A tryptophan lies at one side of the binding site on the target, a YubB ferredoxin-like domain-containing protein, and both the first and fourth helices of a 70-residue minibinder rest against it. All structures and outcomes described here come from computational prediction, and none has been confirmed by experiment.

Target sequence: MSFLYHYFDQSTGPFCNLSDLAPVDAERILEQIRLQSKGFASKRSLDYLEIRRSLELQAHELFIHKGGKPVRGLPHYMTLGSCPWLLDWYPNGRELQIALAEFDPNTISFTYGDLFPTMRYNDGKTYRGQIYTAGEIWDVIHKFGWPQEWNSNGDQGPERYIEVQIWDDRPLHKYRTDFLAESQHT

Starting binder: MSAGELTIAAIQLLMQIFPAAMMYGLEEELEDYFTDEQWEDIMQGETKEERRERMKEYYKEFIREFRESN

A model of the two together, with the target as the first chain:
């Protein structure tokens, strides 16, 4: 049985995509961070958010062209298979595991590697610029292997996991509700 | 947005942007996230993995301190 994994920090809760913020609110948040950070991120603009949104819109369109039926215009992110390296990036990291079978395959897409390097790198690899369907991803894995296995320490390139873009909130609702209930009792 | 909601959103912004940027960004793009002193320490790492590990620890410390100040 195949599983998808979501890595997040306890303080924010699961399945929060910053691209869902209005640009005005994102700019206010960045300005507040700059004013309070003692130099951390003081020179950063919204360019990462703009790049992120552009890549997500490209992925959405590519998925539709392959016959995908996304319900929402922006995704949430999971990995196909576990990736403990991602967990370690969060100070109070949490891992959610959801069976792949809980998702409608017409509402999820896959990239070989994180969406950012997949859509941004131009190094001749055939999986750059590609969004895969549930019907395609297993042949891709058969051909190229699992990045979690061949690149476990990151030395062989940016591919650390297979990313899953979740284009439907409905399967996620239970897990958000469970998290909120847990937070209120602690 | 209330002050508490802005703090949570700021943490969410940092936590969603920074891992992707730090994993896959150019080192010169990442320098602007750190103080000169932190960056000097980061660049003492001999490999990309060592440098990213040092970045990760500064990032986690910043998030912790930011959360505690708000």
């Amino acid at each position: 049985m195949s599983f998808l994994y979501h890595y997040f920090d306890q303080s924010t809760g699961p399945f929060c995509n910053l691209s869902d913020l209005a640009p005005v609110d994102a700019e206010r948040i960045l300005e507040q961070i700059r004013l309070q950070s003692k130099g951390f991120a003081s020179k950063r603009s919204l360019d990462y958010l703009e790049i992120r949104r552009s890549l997500e819109l490209q992925a959405h369109e590519l998925f539709i062209h392959k016959g995908g039926k996304p319900v929402r215009g922006l995704p949430h992110y999971m990995t196909l298979g576990s990736c403990p390296w991602l967990l370690d990036w969060y100070p109070n990291g949490r891992e959610l595991q959801i069976a792949l079978a809980e998702f409608d395959p017409n509402t999820i897409s896959f990239t070989y590697g994180d969406l950012f390097p997949t859509m941004r790198y131009n190094d001749g690899k055939t999986y750059r610029g590609q969004i895969y369907t549930a019907g395609e991803i297993w042949d891709v894995i058969h051909k190229f292997g699992w990045p979690q296995e061949w690149n476990s320490n990151g030395d062989q390139g940016p591919e650390r996991y297979i990313e899953v873009q979740i284009w439907d909130d409905r399967p996620l609702h239970k897990y958000r509700t469970d998290f909120l209930a847990e937070s209120q009792h602690t | 947005m209330s002050a508490g909601e802005l703090t949570i959103a700021a943490i969410q912004l940092l936590m969603q942007i920074f891992p992707a940027a730090m994993m896959y960004g150019l080192e010169e793009e990442l320098e602007d996230y750190f103080t000169d002193e932190q960056w000097e320490d980061i660049m003492q790492g001999e490999t990309k993995e060592e440098r990213r590990e040092r970045m990760k620890e500064y990032y986690k410390e910043f998030i912790r301190e930011f959360r505690e100040s708000n």

Each round mutates the parent, the best design so far. Mutated residues belong to the binder, and the partners they touch belong to the target.

The first round makes D32→E in helix 2, where the aspartate rests against target K43. The model predicts an interface of about the same strength, so the parent stays. The longer glutamate forms a salt bridge with R44 instead, apparently an even trade between neighbouring basic residues.

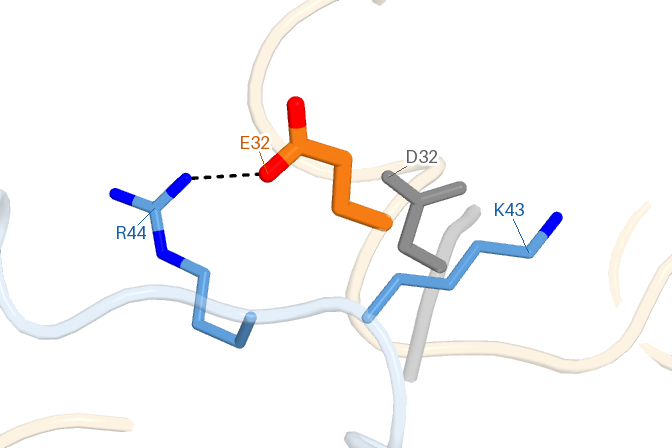
D32→E beside target K43 and R44, with the old side chain in gray, the new in orange and target residues in blue. Here and below, any dashes link polar atoms that lie close in one sampled model; the description keeps to bonds found in a majority of the models.

Q16→D alters a helix 1 glutamine that contacts target N17 and hydrogen-bonds to R52 and the backbone of C16 and L18. By the model's reckoning, the variant is a far stronger binder, and it becomes the parent. The aspartate gives up the backbone bonds, lies against Y48 and forms a salt bridge with target R52. Pairing that arginine with a full negative charge probably explains the gain, although contacts also shift elsewhere along the helix.

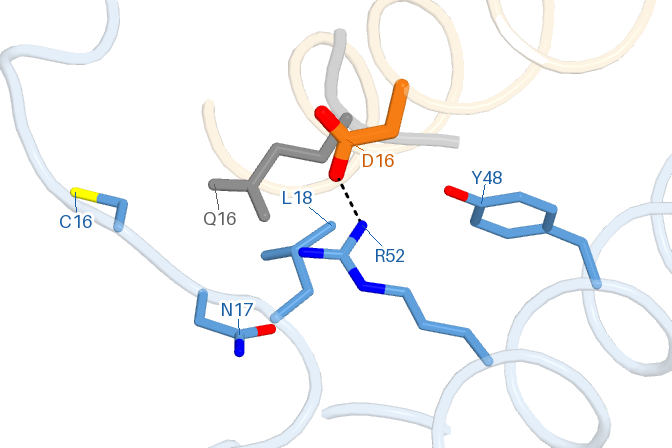
Q16→D among target C16, N17, L18, Y48 and R52.

In I8→P + M15→Q, the isoleucine originally touches target S11 and T12, and the methionine D9 and Y90. Should both mutations be made, recognition is predicted to deteriorate sharply. The model finds no reliable placement for the binder. Proline may disrupt helix 1, and glutamine may suit the Y90 ring poorly, but their effects cannot be separated.

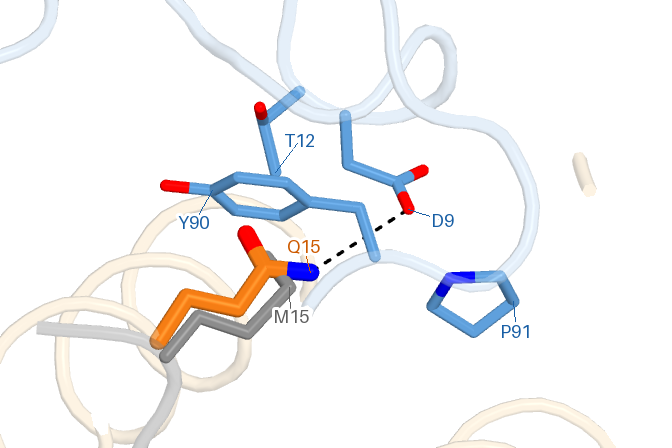
M15→Q with target D9, T12, Y90 and P91.

Q12→V + R52→L replaces two polar residues. Q12 touches target T12 and L18 and bonds to the C16 backbone, while the binder's own R52 bonds to the N153 backbone and pairs with D155, close to the like-charged R160. The variant is flagged as probably far looser than the parent. Valine has no lasting partner and leucine only grazes W89, suggesting that polar bonds are surrendered with little packing in return.

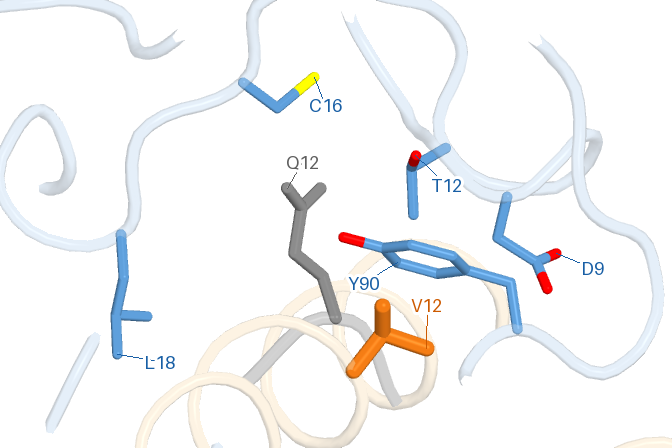
Q12→V near target T12, C16 and L18.

M23→F + R67→Y changes a methionine nestled among target W85, D114, P158, R160 and Y161, and an arginine hydrogen-bonded to S11. Once both are changed, the binder is expected to grip far more loosely. Phenylalanine reaches only W85 and W89, and tyrosine makes no stable contact. A rigid ring may be unable to follow methionine into its recess, though the lost hydrogen bond could also contribute.

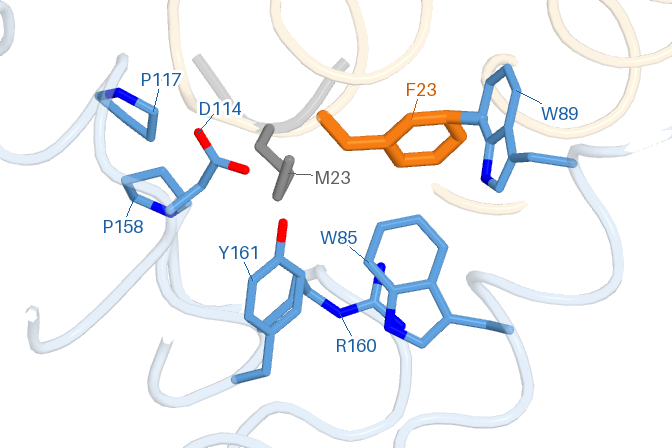
M23→F amid target W85, W89, D114, P158 and Y161.

The next round combines M1→Y + R52→Y + I63→F. M1 lies against target D25 and bonds through its backbone to R28, binder R52 holds N153 and D155, and I63 brushes P91. The model says the combination greatly weakens the interface. No dependable binding pose emerges, so the contacts cannot show which aromatic replacement is poorly tolerated.

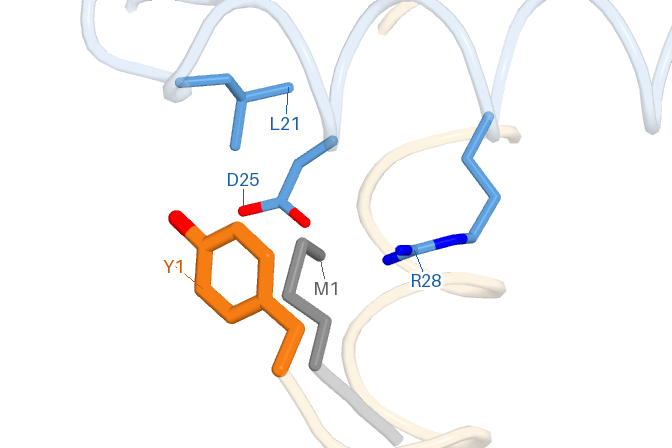
M1→Y with target L21, D25 and R28.

M1→R changes that same methionine, beside target D25 and R28, on its own. As the model reckons it, this is a far weaker binder than the parent. Arginine gains a salt bridge to D25, but the backbone bond to R28 disappears, as do distant contacts such as that of binder M23 with Y161. The new charge pair may come at the cost of how the whole binder sits.

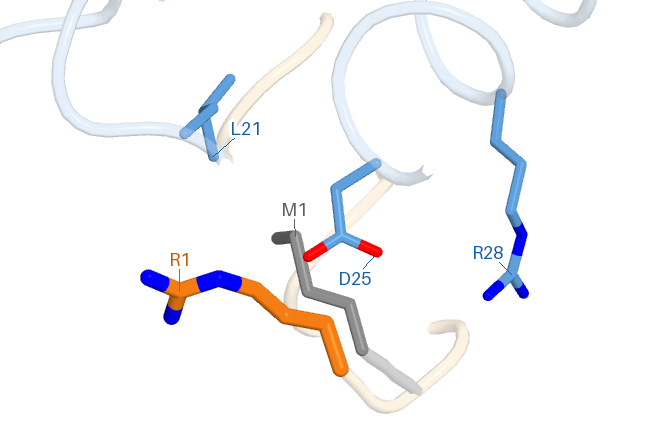
M1→R beside target L21, D25 and R28.

I17→M + F18→W + F62→S alters three hydrophobic residues: I17 touches target S45 and Y48, F18 touches W89, and F62 touches Q36 and S37. With these mutations, predicted recognition deteriorates severely. All three new side chains meet F40, while binder D32 loses that contact and binder E29 loses its salt bridge to R44. Crowding around target F40 may displace helix 2.

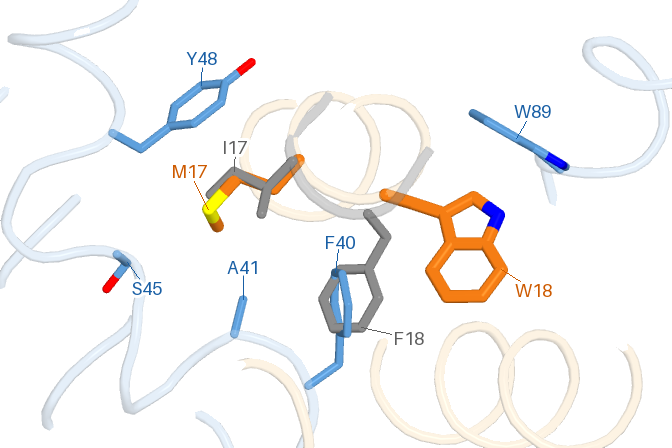
I17→M + F18→W with target F40, S45, Y48 and W89.

M1→Q + E31→K pairs the methionine at target D25 and R28 with a glutamate that only skims K38. The prediction flags this variant as probably much looser than the parent. Glutamine scarcely reaches D25, lysine finds no steady partner, and binder L13 and D16 both lose contact with Y48. Either the loss of methionine or a positive charge near K38 could unsettle the fit.

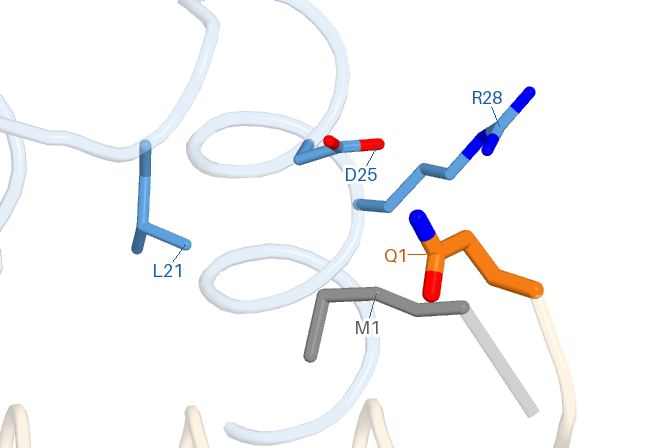
M1→Q near target L21, D25 and R28.

Q12→N + L14→W + Y59→M involves the glutamine at target T12, C16 and L18, a leucine on I33, and a tyrosine that lies against W89 and bonds to its backbone. Once these are made, the modelled grip is far looser than the parent's. The binder has no convincing pose. Tryptophan may be too bulky beside I33, but the other mutations could equally be responsible.

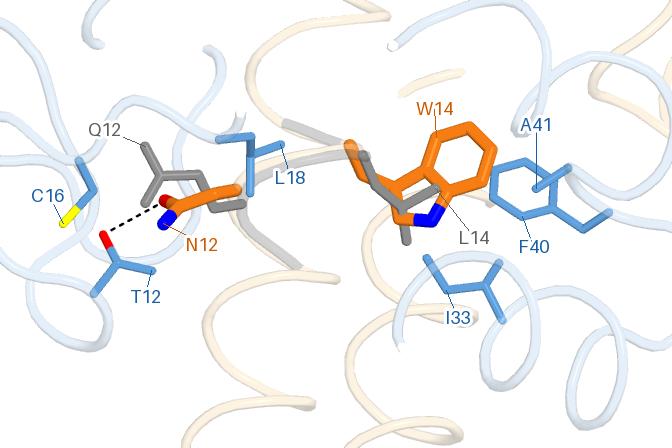
Q12→N + L14→W with target T12, C16, L18 and I33.

In P19→I + L26→Y + Y33→F, the proline touches target W85, L86 and W89, and the leucine has no regular partner. The tyrosine contacts R44 and hydrogen-bonds to A41 and S45. The model says the set strengthens the interface, and all three mutations are carried forward. I19 meets L86, W89 and Y90, Y26 remains unengaged, and F33 lies against F40 and R44 without the hydrogen bonds. Isoleucine plausibly regularizes helix 1 while suiting the aromatic patch, though its contribution is not isolated.

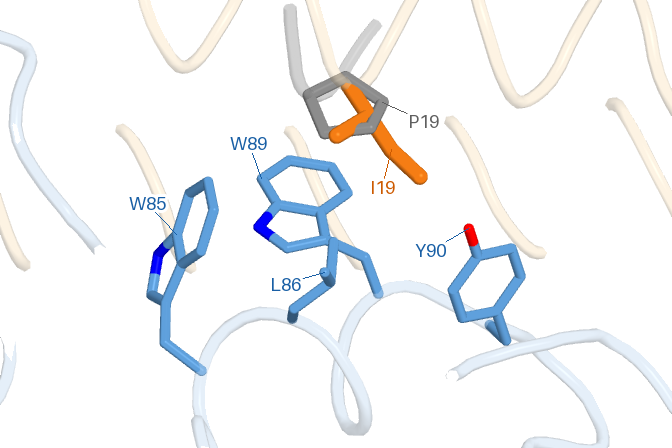
P19→I against target W85, L86, W89 and Y90.

Y59→R replaces the helix 4 tyrosine that rests on target W89 and bonds to its backbone. By the model's estimate, the variant binds far more weakly than the new parent. Arginine keeps both interactions, but neighbouring binder K60 loses its contact with W89 and its bond to the D88 backbone. The ring may support this local arrangement better than another positive charge beside binder K56 and K60.

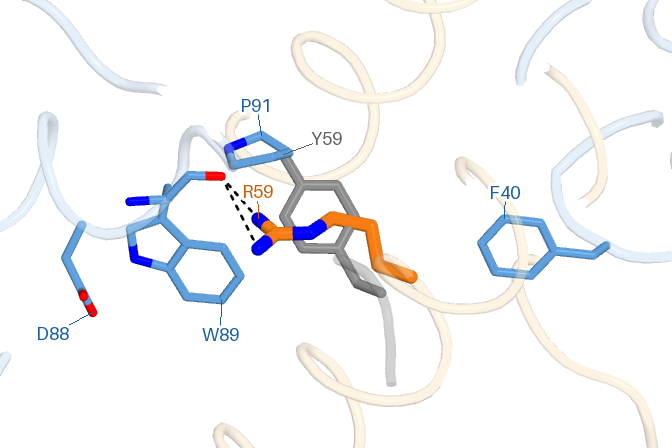
Y59→R with target F40, D88, W89 and P91.

I17→L + Y24→N changes an isoleucine touching target R44, S45 and Y48, and a tyrosine that bonds to D114 and contacts F116 and P117. Should the pair be introduced, recognition is predicted to improve, and this variant becomes the parent. Leucine keeps the isoleucine's partners and adds F40 and A41, whereas asparagine makes only glancing contacts. Leucine's shape and greater preference for helices offer a likely explanation, but removing the tyrosine may also help.

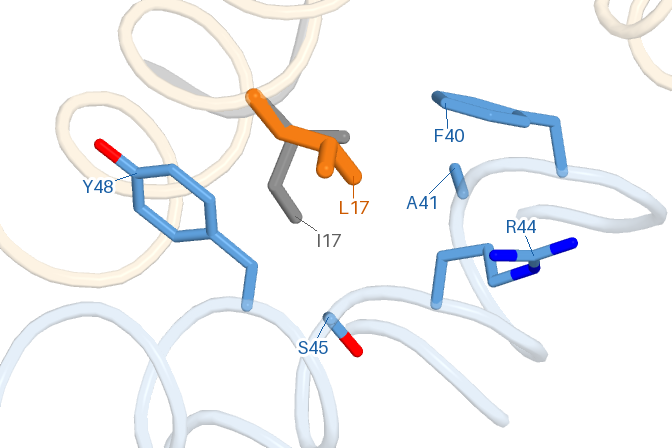
I17→L among target F40, A41, R44, S45 and Y48.

M1→Q + F33→Y acts on a methionine that now touches only target D25 and a phenylalanine now resting on A41. The result is flagged as probably far looser than the parent. Tyrosine adds a backbone bond to A41 and contact with R44, while glutamine merely brushes L21 and D25. Every replacement of M1 has accompanied a large predicted loss, which points toward that position, although its sparse contacts do not explain such sensitivity.

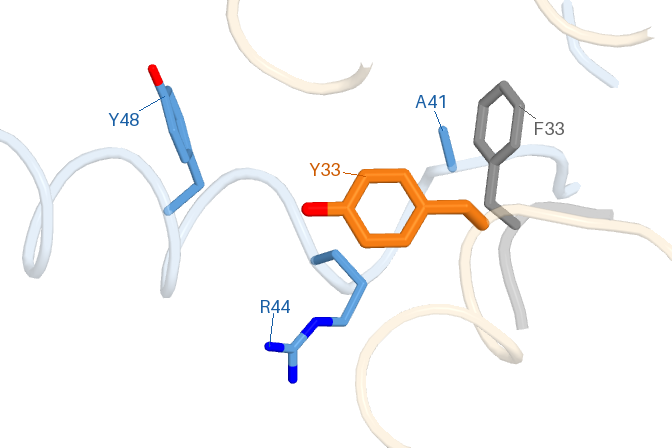
F33→Y near target A41, R44 and Y48, with the old binder laid onto the new pose.

A10→F + L14→I alters two residues a helical turn apart, both touching target I33. Once they are changed, the binder is predicted to hold the target far more loosely. Both still reach I33 and phenylalanine adds Q32, but binder T7 loses its hydrogen bond to Q32 and binder L13 leaves S45. Extra bulk or altered branching probably nudges helix 1 out of position.

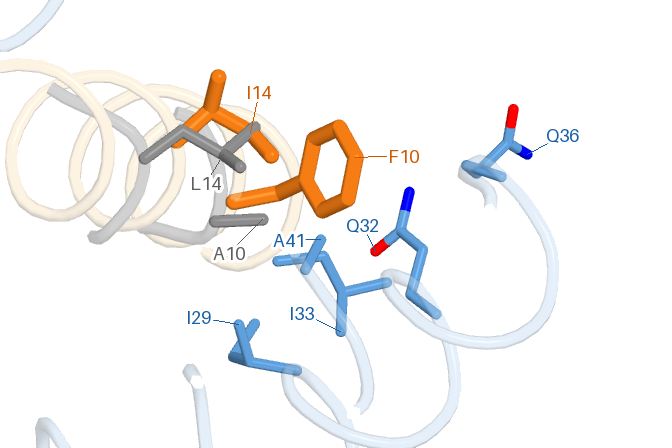
A10→F + L14→I with target I29, Q32, I33 and Q36.

Q12→M + D16→T + M23→I revisits three helix 1 positions. Q12 bonds to target T12 and touches L18, D16 engages Y48 and R52, and M23 sits among W85, D114, P117, P158 and Y161. The model says the combination weakens the interface. M12 keeps its packing without the hydrogen bond, T16 lacks the salt bridge, and I23 retains only Y161. Any of these losses could account for the decline.

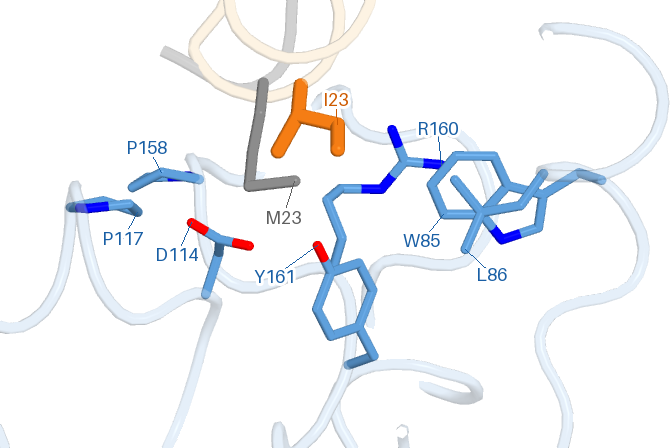
M23→I amid target W85, D114, P117, P158 and Y161.

A20→Y enlarges an alanine that touches target Y48. By the model's reckoning, the variant is about as good a binder as the parent, which is retained. Tyrosine keeps Y48, adds F40 and F116 and hydrogen-bonds to R120, while binder L17 loses F40. There appears to be room for the ring, but its gains may be offset by the packing it displaces.

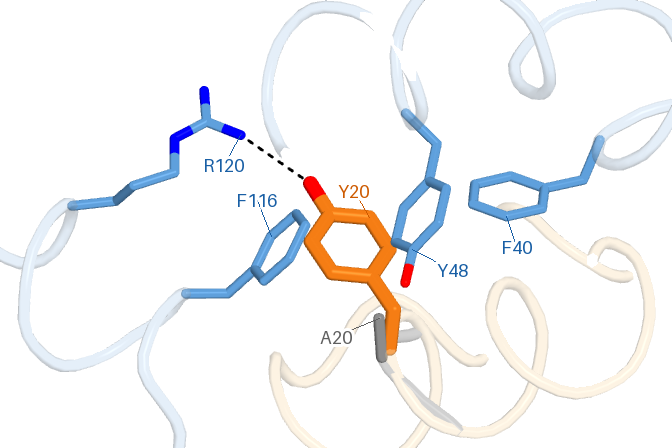
A20→Y with target F40, Y48, F116 and R120.

The best design overall carries Q16→D + I17→L + P19→I + Y24→N + L26→Y + Y33→F. It is predicted to bind far better than the starting design, and its interface is modelled with confidence.

Final binder: MSAGELTIAAIQLLMDLFIAAMMNGYEEELEDFFTDEQWEDIMQGETKEERRERMKEYYKEFIREFRESN

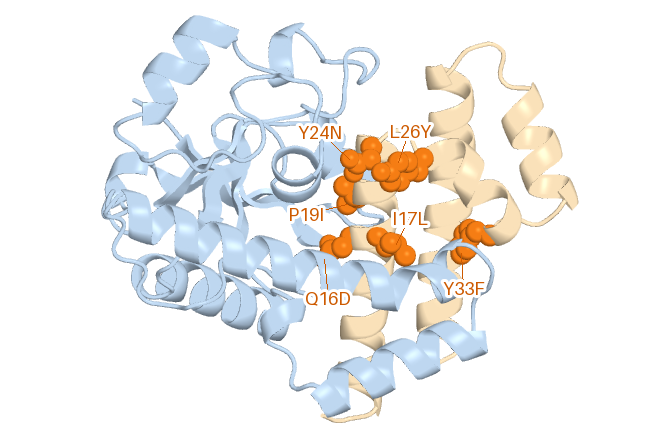
The whole final complex, with the target in pale blue, the binder in pale orange and side chains that differ from the start as orange spheres.

Against this target, the predictions favor a largely hydrophobic helix 1 with an aspartate at binder position 16 facing target R52, the only gain traced to a single mutation. They also favor leucine at 17 between target F40 and Y48 and isoleucine at 19 against L86, W89 and Y90, although both arrive with other changes. The preferred design keeps a flexible methionine at 23 near target W85 and Y161, a hydrogen-bonding glutamine at 12, and methionine at 1. On helix 4, it keeps tyrosine at 59 against target W89, with binder K56 and K60 pairing with D88 and binder R52 with D155.

The predictions disfavor arginine at binder positions 1 and 59 most directly. Combined mutations also caution against proline at 8, added bulk facing target I33, crowding around target F40, and replacing hydrogen-bonding side chains with hydrophobic ones. New contacts alone are a poor guide here, since several variants gain them locally while losing others across the interface.